Mutating a helical minibinder against the cold shock protein CspA8

The starting design was a 93-residue minibinder, modelled with its second and third helices against the strands of CspA8, a cold shock family protein from Rhizobiaceae.

Target sequence: MTTGTVKWFNSTKGFGFIAPDDGSADVFVHISAVERAGMNSIVEGQKLGFELERDNKSGKMSAGQLRAA

Starting design: SAKSVLKRKKKKYDKIIDKYLSGRERRDFKKWFFNMMDYMYNFYKQMIKDVKNGGLYSGKKAKKIIKNLIKELENDFDKEFNEFLEIIKDLNQ

Here is the predicted structure of the unmutated complex.
């Protein structure tokens, strides 16, 4: 599990970014991951735990399994 | 070439992203998406280098394989970008 801070989240557009605590590249988060976690929304500055989901072909880095941290 | 595909698609997507995003959303999304494109490019670039240097194929066969890899890269770029467009269109309707 990785931890980070919500950089921003736009609920109208359905996505945002998390800045990992270790300083690695920003991680995309889709509204479906927020919904699957049972969260109404996420907001800038919110601390979260997540699993980094990397597509092995594209290298796409997304956040899943969001948790309160 | 694979590099020309990368440059052309970045330029195309850059214009389209500007239509949907602004401010820090535009900046952060472009950084994330174009980094993914660079990763994909480097993945295919290494495969192309291996075909050229690997000795299993030469001449006409190697050129055909490389051409197909470049086409596959272009298709993968479009696939990823179309997924972004689906996200934007579904929520803004």
């Amino acid at each position: 599990m990785t931890t980070g801070t919500v950089k921003w989240f736009n609920s109208t557009k359905g996505f945002g970014f998390i800045a990992p605590d270790d300083g690695s590249a920003d991680v995309f988060v889709h509204i479906s991951a927020v919904e699957r976690a049972g969260m109404n929304s996420i907001v800038e500055g919110q601390k979260l735990g997540f699993e980094l989901e990397r597509d092995n072909k594209s290298g796409k880095m997304s956040a899943g399994q969001l948790r309160a941290a | 070439s694979a590099k020309s595909v990368l440059k052309r698609k970045k330029k195309k997507y850059d214009k389209i992203i500007d239509k949907y995003l602004s401010g820090r959303e535009r900046r952060d999304f472009k950084k994330w998406f174009f980094n993914m494109m660079d990763y994909m490019y480097n993945f295919y670039k290494q495969m192309i280098k291996d075909v050229k240097n690997g000795g299993l194929y030469s001449g006409k066969k190697a050129k055909k394989i490389i051409k197909n890899l470049i086409k596959e890269l272009e298709n993968d770029f479009d696939k990823e970008f179309n997924e972004f467009l689906e996200i934007i269109k579904d929520l803004n309707q």

Binder helix 2 supplied most of the interface. Its Arg24, Glu25 and Asp28 gathered around target Trp8, while its Phe29 and Trp32 covered an aromatic patch formed by target Phe15, Phe17 and Phe28. Farther along, binder Met36, Tyr39 and Met40 met target Ser58. Acidic side chains on helix 3 paired with target Lys57 and Lys60. All structures, and all judgments of whether binding rose, fell or held, came from computation rather than measurement.

1. The first round put arginine in place of both Glu72 and Glu80 on binder helix 3, and predicted affinity was essentially unchanged. Glu80 had formed a salt bridge with target Lys60; Arg80 paired with target Asp55 instead but sat near the positive lysine, so attraction and repulsion may have offset each other. Arg72 only grazed target Lys57. The starting sequence remained the working design.

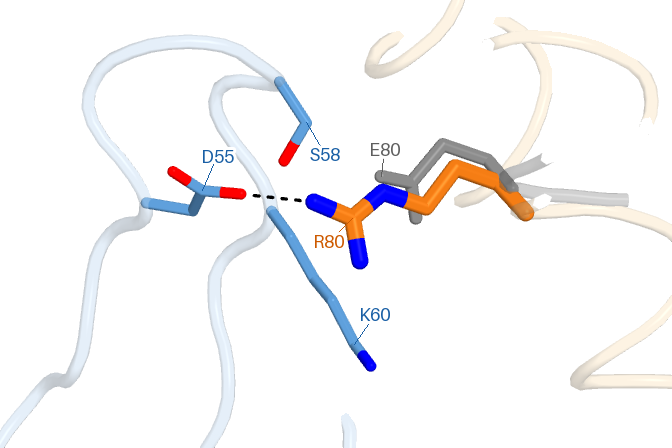
Arginine in place of binder Glu80, with the old side chain gray, the new one orange, and target Asp55, Ser58 and Lys60 blue. Dashes in these pictures mark polar contacts in a single prediction; only those that persist from model to model count as bonds in the text.

2. With aspartate in place of Glu25 and glutamate in place of Leu91, predicted affinity held about level. The shorter Asp25 still reached target Trp8 and Asn10 but lost the salt bridge to target Lys13. Glu91, in the binder's terminal loop, formed its own bridge to that lysine while giving up the leucine's packing. One mutation may have compensated for the other; neither was kept.

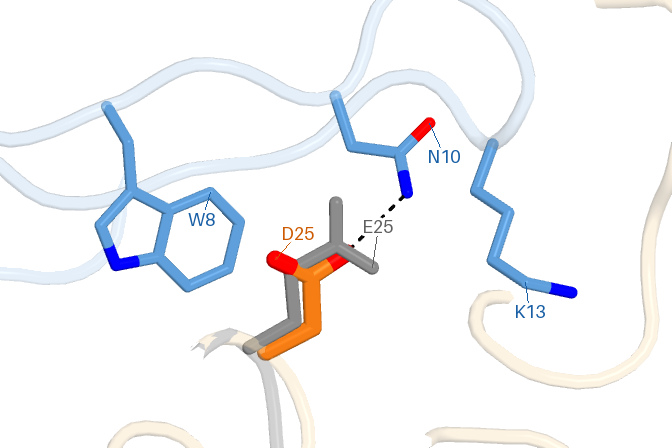
Aspartate in place of binder Glu25, beside target Trp8, Asn10 and Lys13.

3. Glutamate in place of Lys64 made no appreciable difference to predicted affinity. Neither side chain at this helix 3 position had a lasting contact with the target, which probably explained why the charge reversal was tolerated. The working design stayed the same.

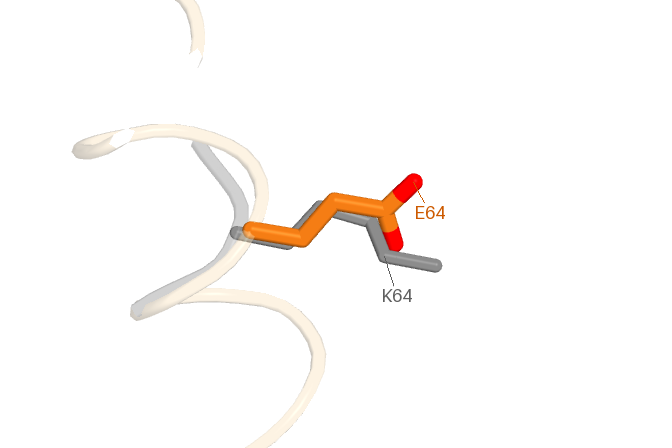
Glutamate in place of binder Lys64, with no target residue near enough to draw.

4. Tyrosine in place of Phe43, on helix 2, left predicted affinity about where it had been. The phenylalanine had not engaged the target, whereas the tyrosine lay against target Lys57, as did binder Tyr39, and binder Tyr44 gained a hydrogen bond to that lysine. The added contacts brought no evident benefit, and the mutation was set aside.

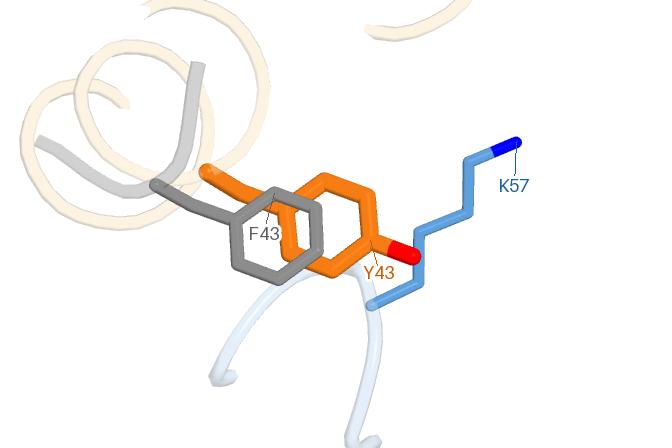
Tyrosine in place of binder Phe43, next to target Lys57.

5. Isoleucine in place of Trp32, together with histidine in place of Asn92, gave much lower predicted affinity. Trp32 had rested on target Phe17, Phe28 and Lys60 and hydrogen-bonded to the backbone of target Met61, while Asn92 had merely brushed target Thr12. The variant could not be placed reliably and was dropped. Isoleucine has neither a flat ring nor a side-chain hydrogen-bond donor, making it the likelier cause, although this round did not separate the two.

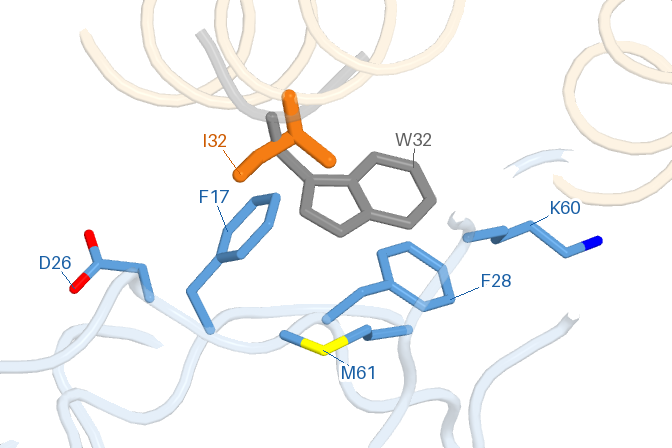
Isoleucine in place of binder Trp32, among target Phe17, Asp26, Phe28, Lys60 and Met61.

6. This round combined phenylalanine in place of Leu21, aspartate in place of Glu25 and leucine in place of Ile87. Predicted affinity decreased sharply. Loop residue 21 still met target Lys13 and Phe15, and helix 3 residue 87 still met target His30. Asp25 lost the bridge to target Lys13, now with no Glu91 to replace it, and binder Phe29 left target Phe17. The decrease could not be assigned to any one mutation, and all were discarded.

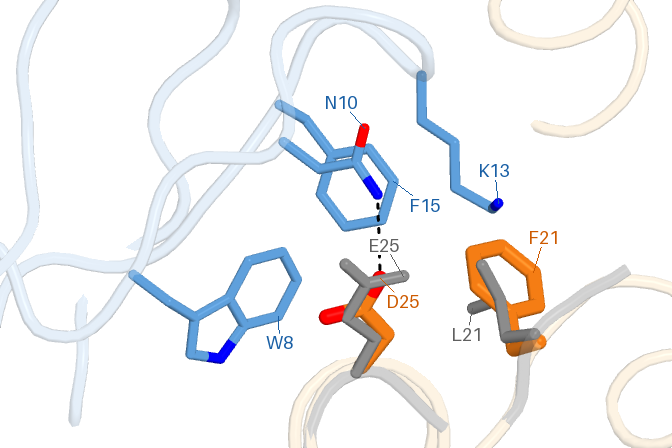
Aspartate in place of binder Glu25 and phenylalanine in place of binder Leu21, with target Trp8, Asn10, Lys13 and Phe15.

7. Leucine went in place of Ala2, tyrosine in place of Phe43 and leucine in place of Phe84, and predicted affinity increased. On helix 3, Phe84 had hardly reached target Phe15; Leu84 settled against target Phe28, and binder Ile88 gained contact with target Phe15. The smaller side chain may have fitted the aromatic patch better. Binder positions 2 and 43 made no consistent contact here, and Tyr43 alone had been neutral, but Leu84 was never tested by itself. All three entered the working design.

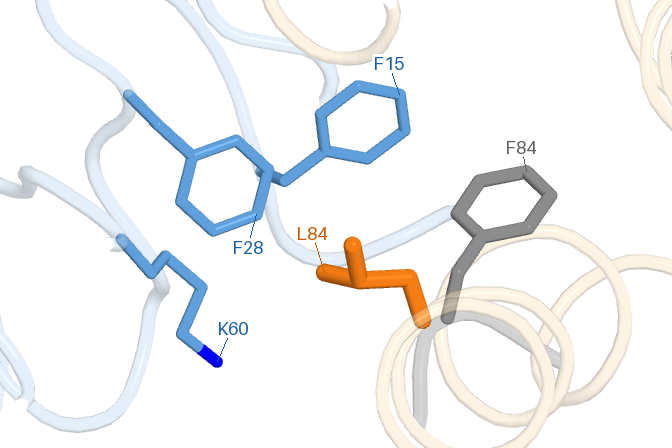
Leucine in place of binder Phe84, with target Phe15, Phe28 and Lys60.

8. With isoleucine in place of Trp32, glutamine in place of Tyr39 and tryptophan in place of Lys79, predicted affinity was far lower. Tyr39 had lain against target Ser58 and Gly59, and Lys79 on helix 3 had no regular target partner. No dependable model of the complex emerged, so new contacts could not be read. As in round 5, suspicion fell on the loss of Trp32. Nothing was carried forward.

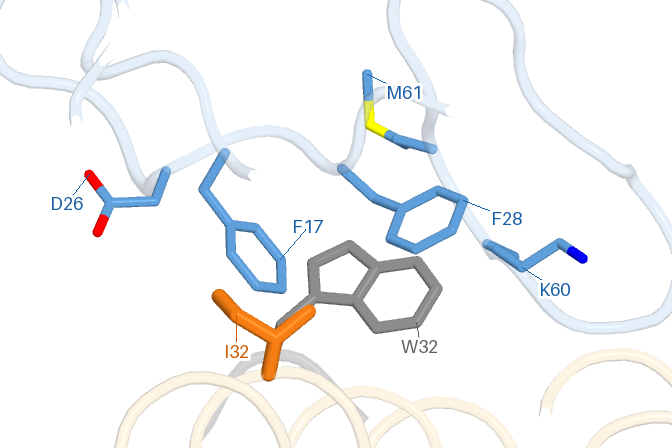
Isoleucine in place of binder Trp32, shown with target Phe17, Asp26, Phe28, Lys60 and Met61.

9. Aspartate in place of Lys49 produced no real shift in predicted affinity. Although on helix 2, this position did not engage the target with either side chain, so its charge seemed to matter little. The working design kept the lysine.

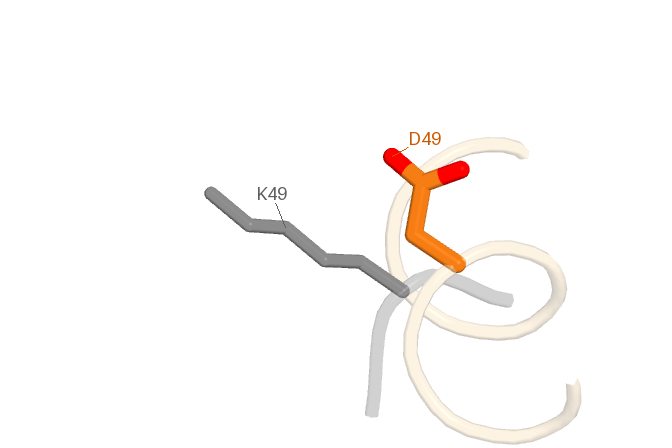
Aspartate in place of binder Lys49, with no target residue within drawing distance.

10. Glutamine in place of Tyr39 and lysine in place of Glu80 together gave higher predicted affinity. Gln39 kept contact with target Ser58 but not Gly59. Glu80, which by then touched only target Ser58, gave way to a lysine with no stable partner. Binder Trp32 and Met36 shifted their packing from target Lys60 to Met61, and binder Met40 reached target Lys57. Methionine plausibly made a better neighbour for the nonpolar side chains, though neither mutation could take sole credit. Both were kept.

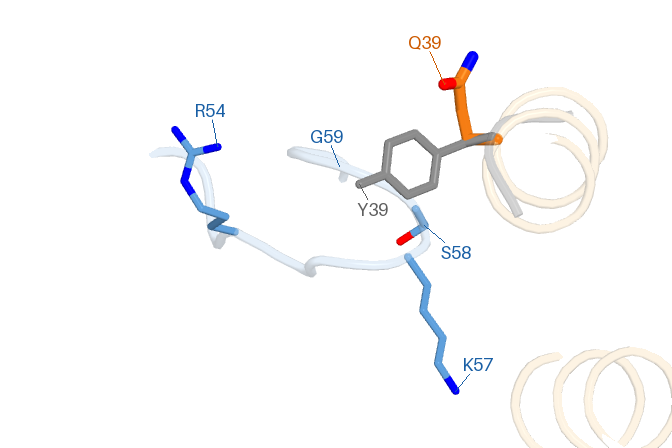
Glutamine in place of binder Tyr39, near target Arg54, Lys57, Ser58 and Gly59.

11. Glycine went in place of Asp90 in the binder's terminal loop, and predicted affinity increased. Both residues only skimmed target Lys13. Elsewhere, binder Tyr20 gained a backbone hydrogen bond to that lysine, binder Leu21 lost contact with it, and binder Phe29 left target Phe15. These exchanges did not clearly explain the gain; glycine's flexibility may have let the loop settle more easily. Gly90 joined the working design.

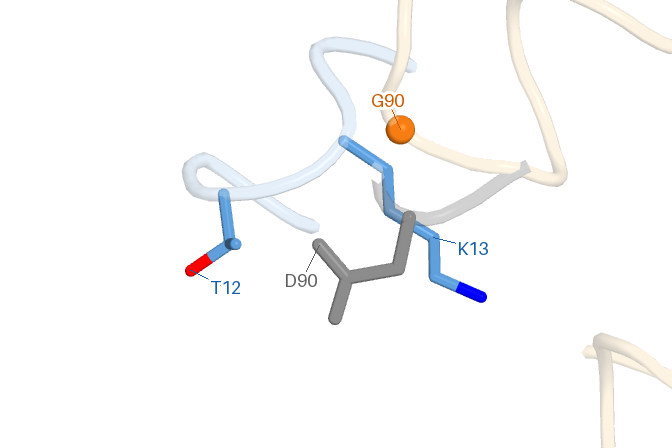
Glycine in place of binder Asp90, beside target Thr12 and Lys13.

12. With tyrosine in place of Arg24, predicted affinity stayed much the same. The ring preserved the packing against target Trp8, but the salt bridge to target Glu44 disappeared. Either that bridge contributed little or aromatic packing made up for it. Arg24 was retained.

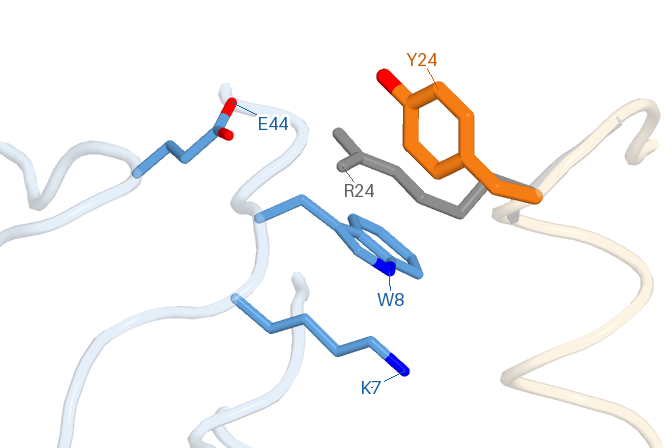
Tyrosine in place of binder Arg24, with target Lys7, Trp8 and Glu44.

13. Phenylalanine in place of Trp32 caused a large decrease in predicted affinity. The smaller ring still lay on target Phe17 and Phe28, but it touched target Lys60 instead of Met61 and, lacking the indole NH, could not hydrogen-bond to the Met61 backbone. Binder Phe29, Met36 and Gln39 also lost contacts. This single mutation suggested that the site needed tryptophan's size, its donor or both. The tryptophan stayed.

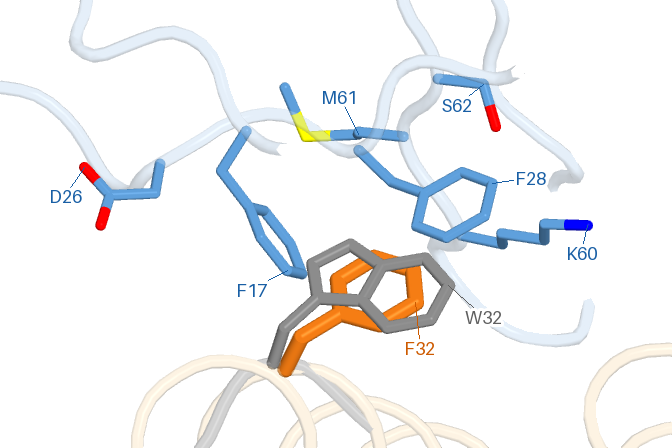
Phenylalanine in place of binder Trp32, among target Phe17, Asp26, Phe28, Lys60, Met61 and Ser62.

14. Aspartate in place of Glu25, this time alone, made predicted affinity much lower. In this working design Glu25 no longer bridged to target Lys13, so that bridge was not at stake. Asp25 kept the contact with target Trp8 and the hydrogen bond to target Asn10 but stopped packing against the latter, and binder Phe29 moved from target Phe17 to Phe15 and Phe28. A side chain shorter by one methylene may have pulled helix 2 out of position. Round 2 had tolerated it alongside Glu91, so the cost apparently depended on the surrounding sequence. The mutation was not kept.

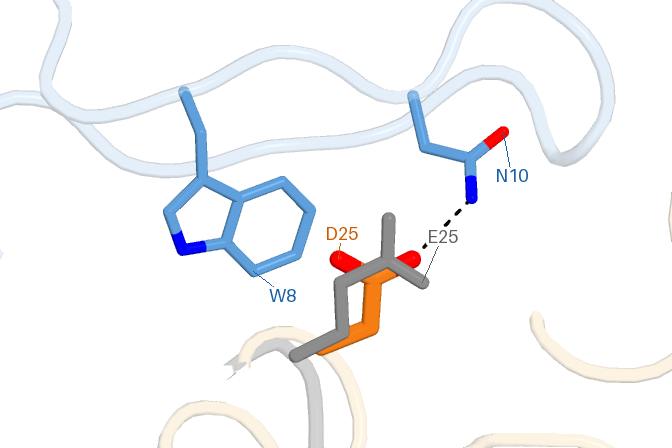
Aspartate in place of binder Glu25, next to target Trp8 and Asn10.

15. Aspartate in place of Glu25 was paired with arginine in place of Leu84, and predicted affinity decreased steeply. Glu25 had engaged target Trp8 and Asn10, and Leu84 had covered target Phe28; the variant's placement was too uncertain to show what replaced those contacts. A charge on the aromatic patch was plausibly unfavorable, but Asp25 alone had already caused a large decrease. The working design was unchanged.

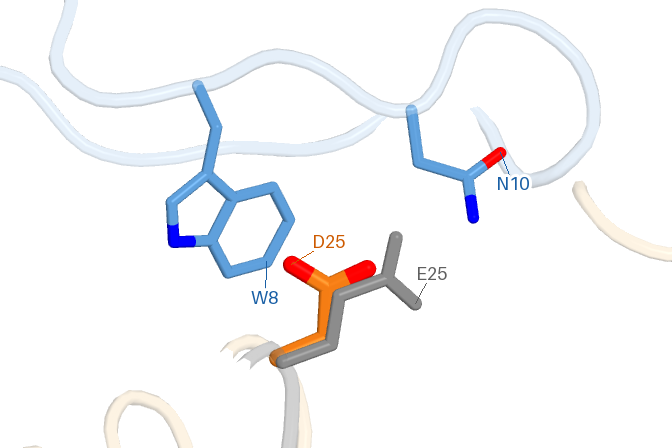
Aspartate in place of binder Glu25, with the variant laid onto the earlier design's pose beside target Trp8 and Asn10.

16. Isoleucine in place of Glu25 gave far lower predicted affinity. No trustworthy binding arrangement was found. This branched, nonpolar side chain could not have supplied glutamate's hydrogen bond to target Asn10, and it may also have fitted poorly beside target Trp8. Glu25 remained.

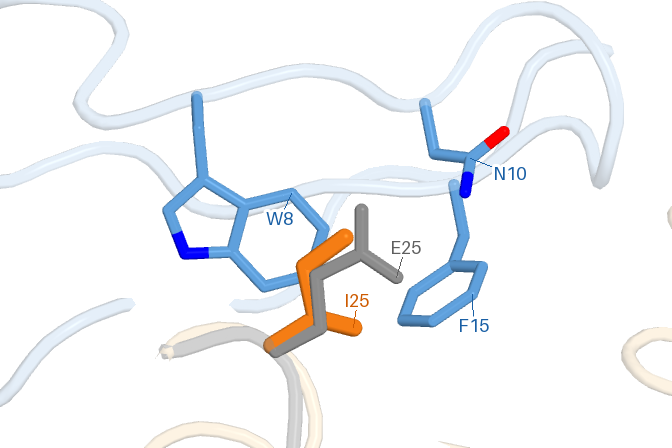
Isoleucine in place of binder Glu25, with the variant overlaid on the earlier design's pose near target Trp8, Asn10 and Phe15.

The best design overall was the working design from round 11, with much higher predicted affinity than the start. It carried Leu2, Tyr43 and Leu84 from round 7, Gln39 and Lys80 from round 10, and Gly90.

Final design: SLKSVLKRKKKKYDKIIDKYLSGRERRDFKKWFFNMMDQMYNYYKQMIKDVKNGGLYSGKKAKKIIKNLIKELENDFDKKFNELLEIIKGLNQ

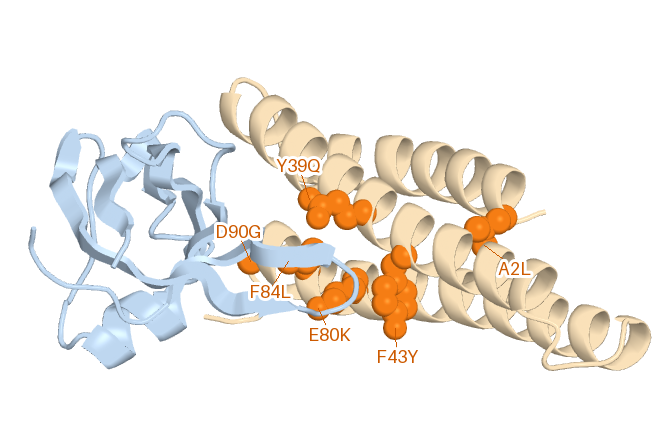
The whole final complex, with the target pale blue, the binder pale orange and side chains that differ from the start as orange spheres.

The predictions favored a binder that covered the target's aromatic patch with nonpolar side chains and placed polar partners around it. Binder positions 32 and 25 had the clearest needs: tryptophan at 32, spanning target Phe17 and Phe28 and bonding to the target's Met61 backbone, and glutamate at 25, long enough both to pack against and to hydrogen-bond with target Asn10. Binder Leu21, Phe29, Leu84, Ile87 and Ile88 completed the nonpolar cover. Binder Asp28 and Asp76 paired with target Lys7 and Lys57 respectively, though neither was varied, and binder Met36, Gln39, Met40, Tyr43 and Tyr44 lined the target stretch from Asn56 to Met61.

Higher predicted affinity also accompanied leucine at binder position 84, glutamine at 39 with lysine at 80, and glycine at 90, of which only the glycine was tested alone. Charge reversals away from the interface offered nothing, and extra contacts did not guarantee a gain. The predictions argued against shrinking Trp32, even to another aromatic residue, against shortening Glu25 or making it nonpolar, and, less certainly, against putting a charge at binder position 84.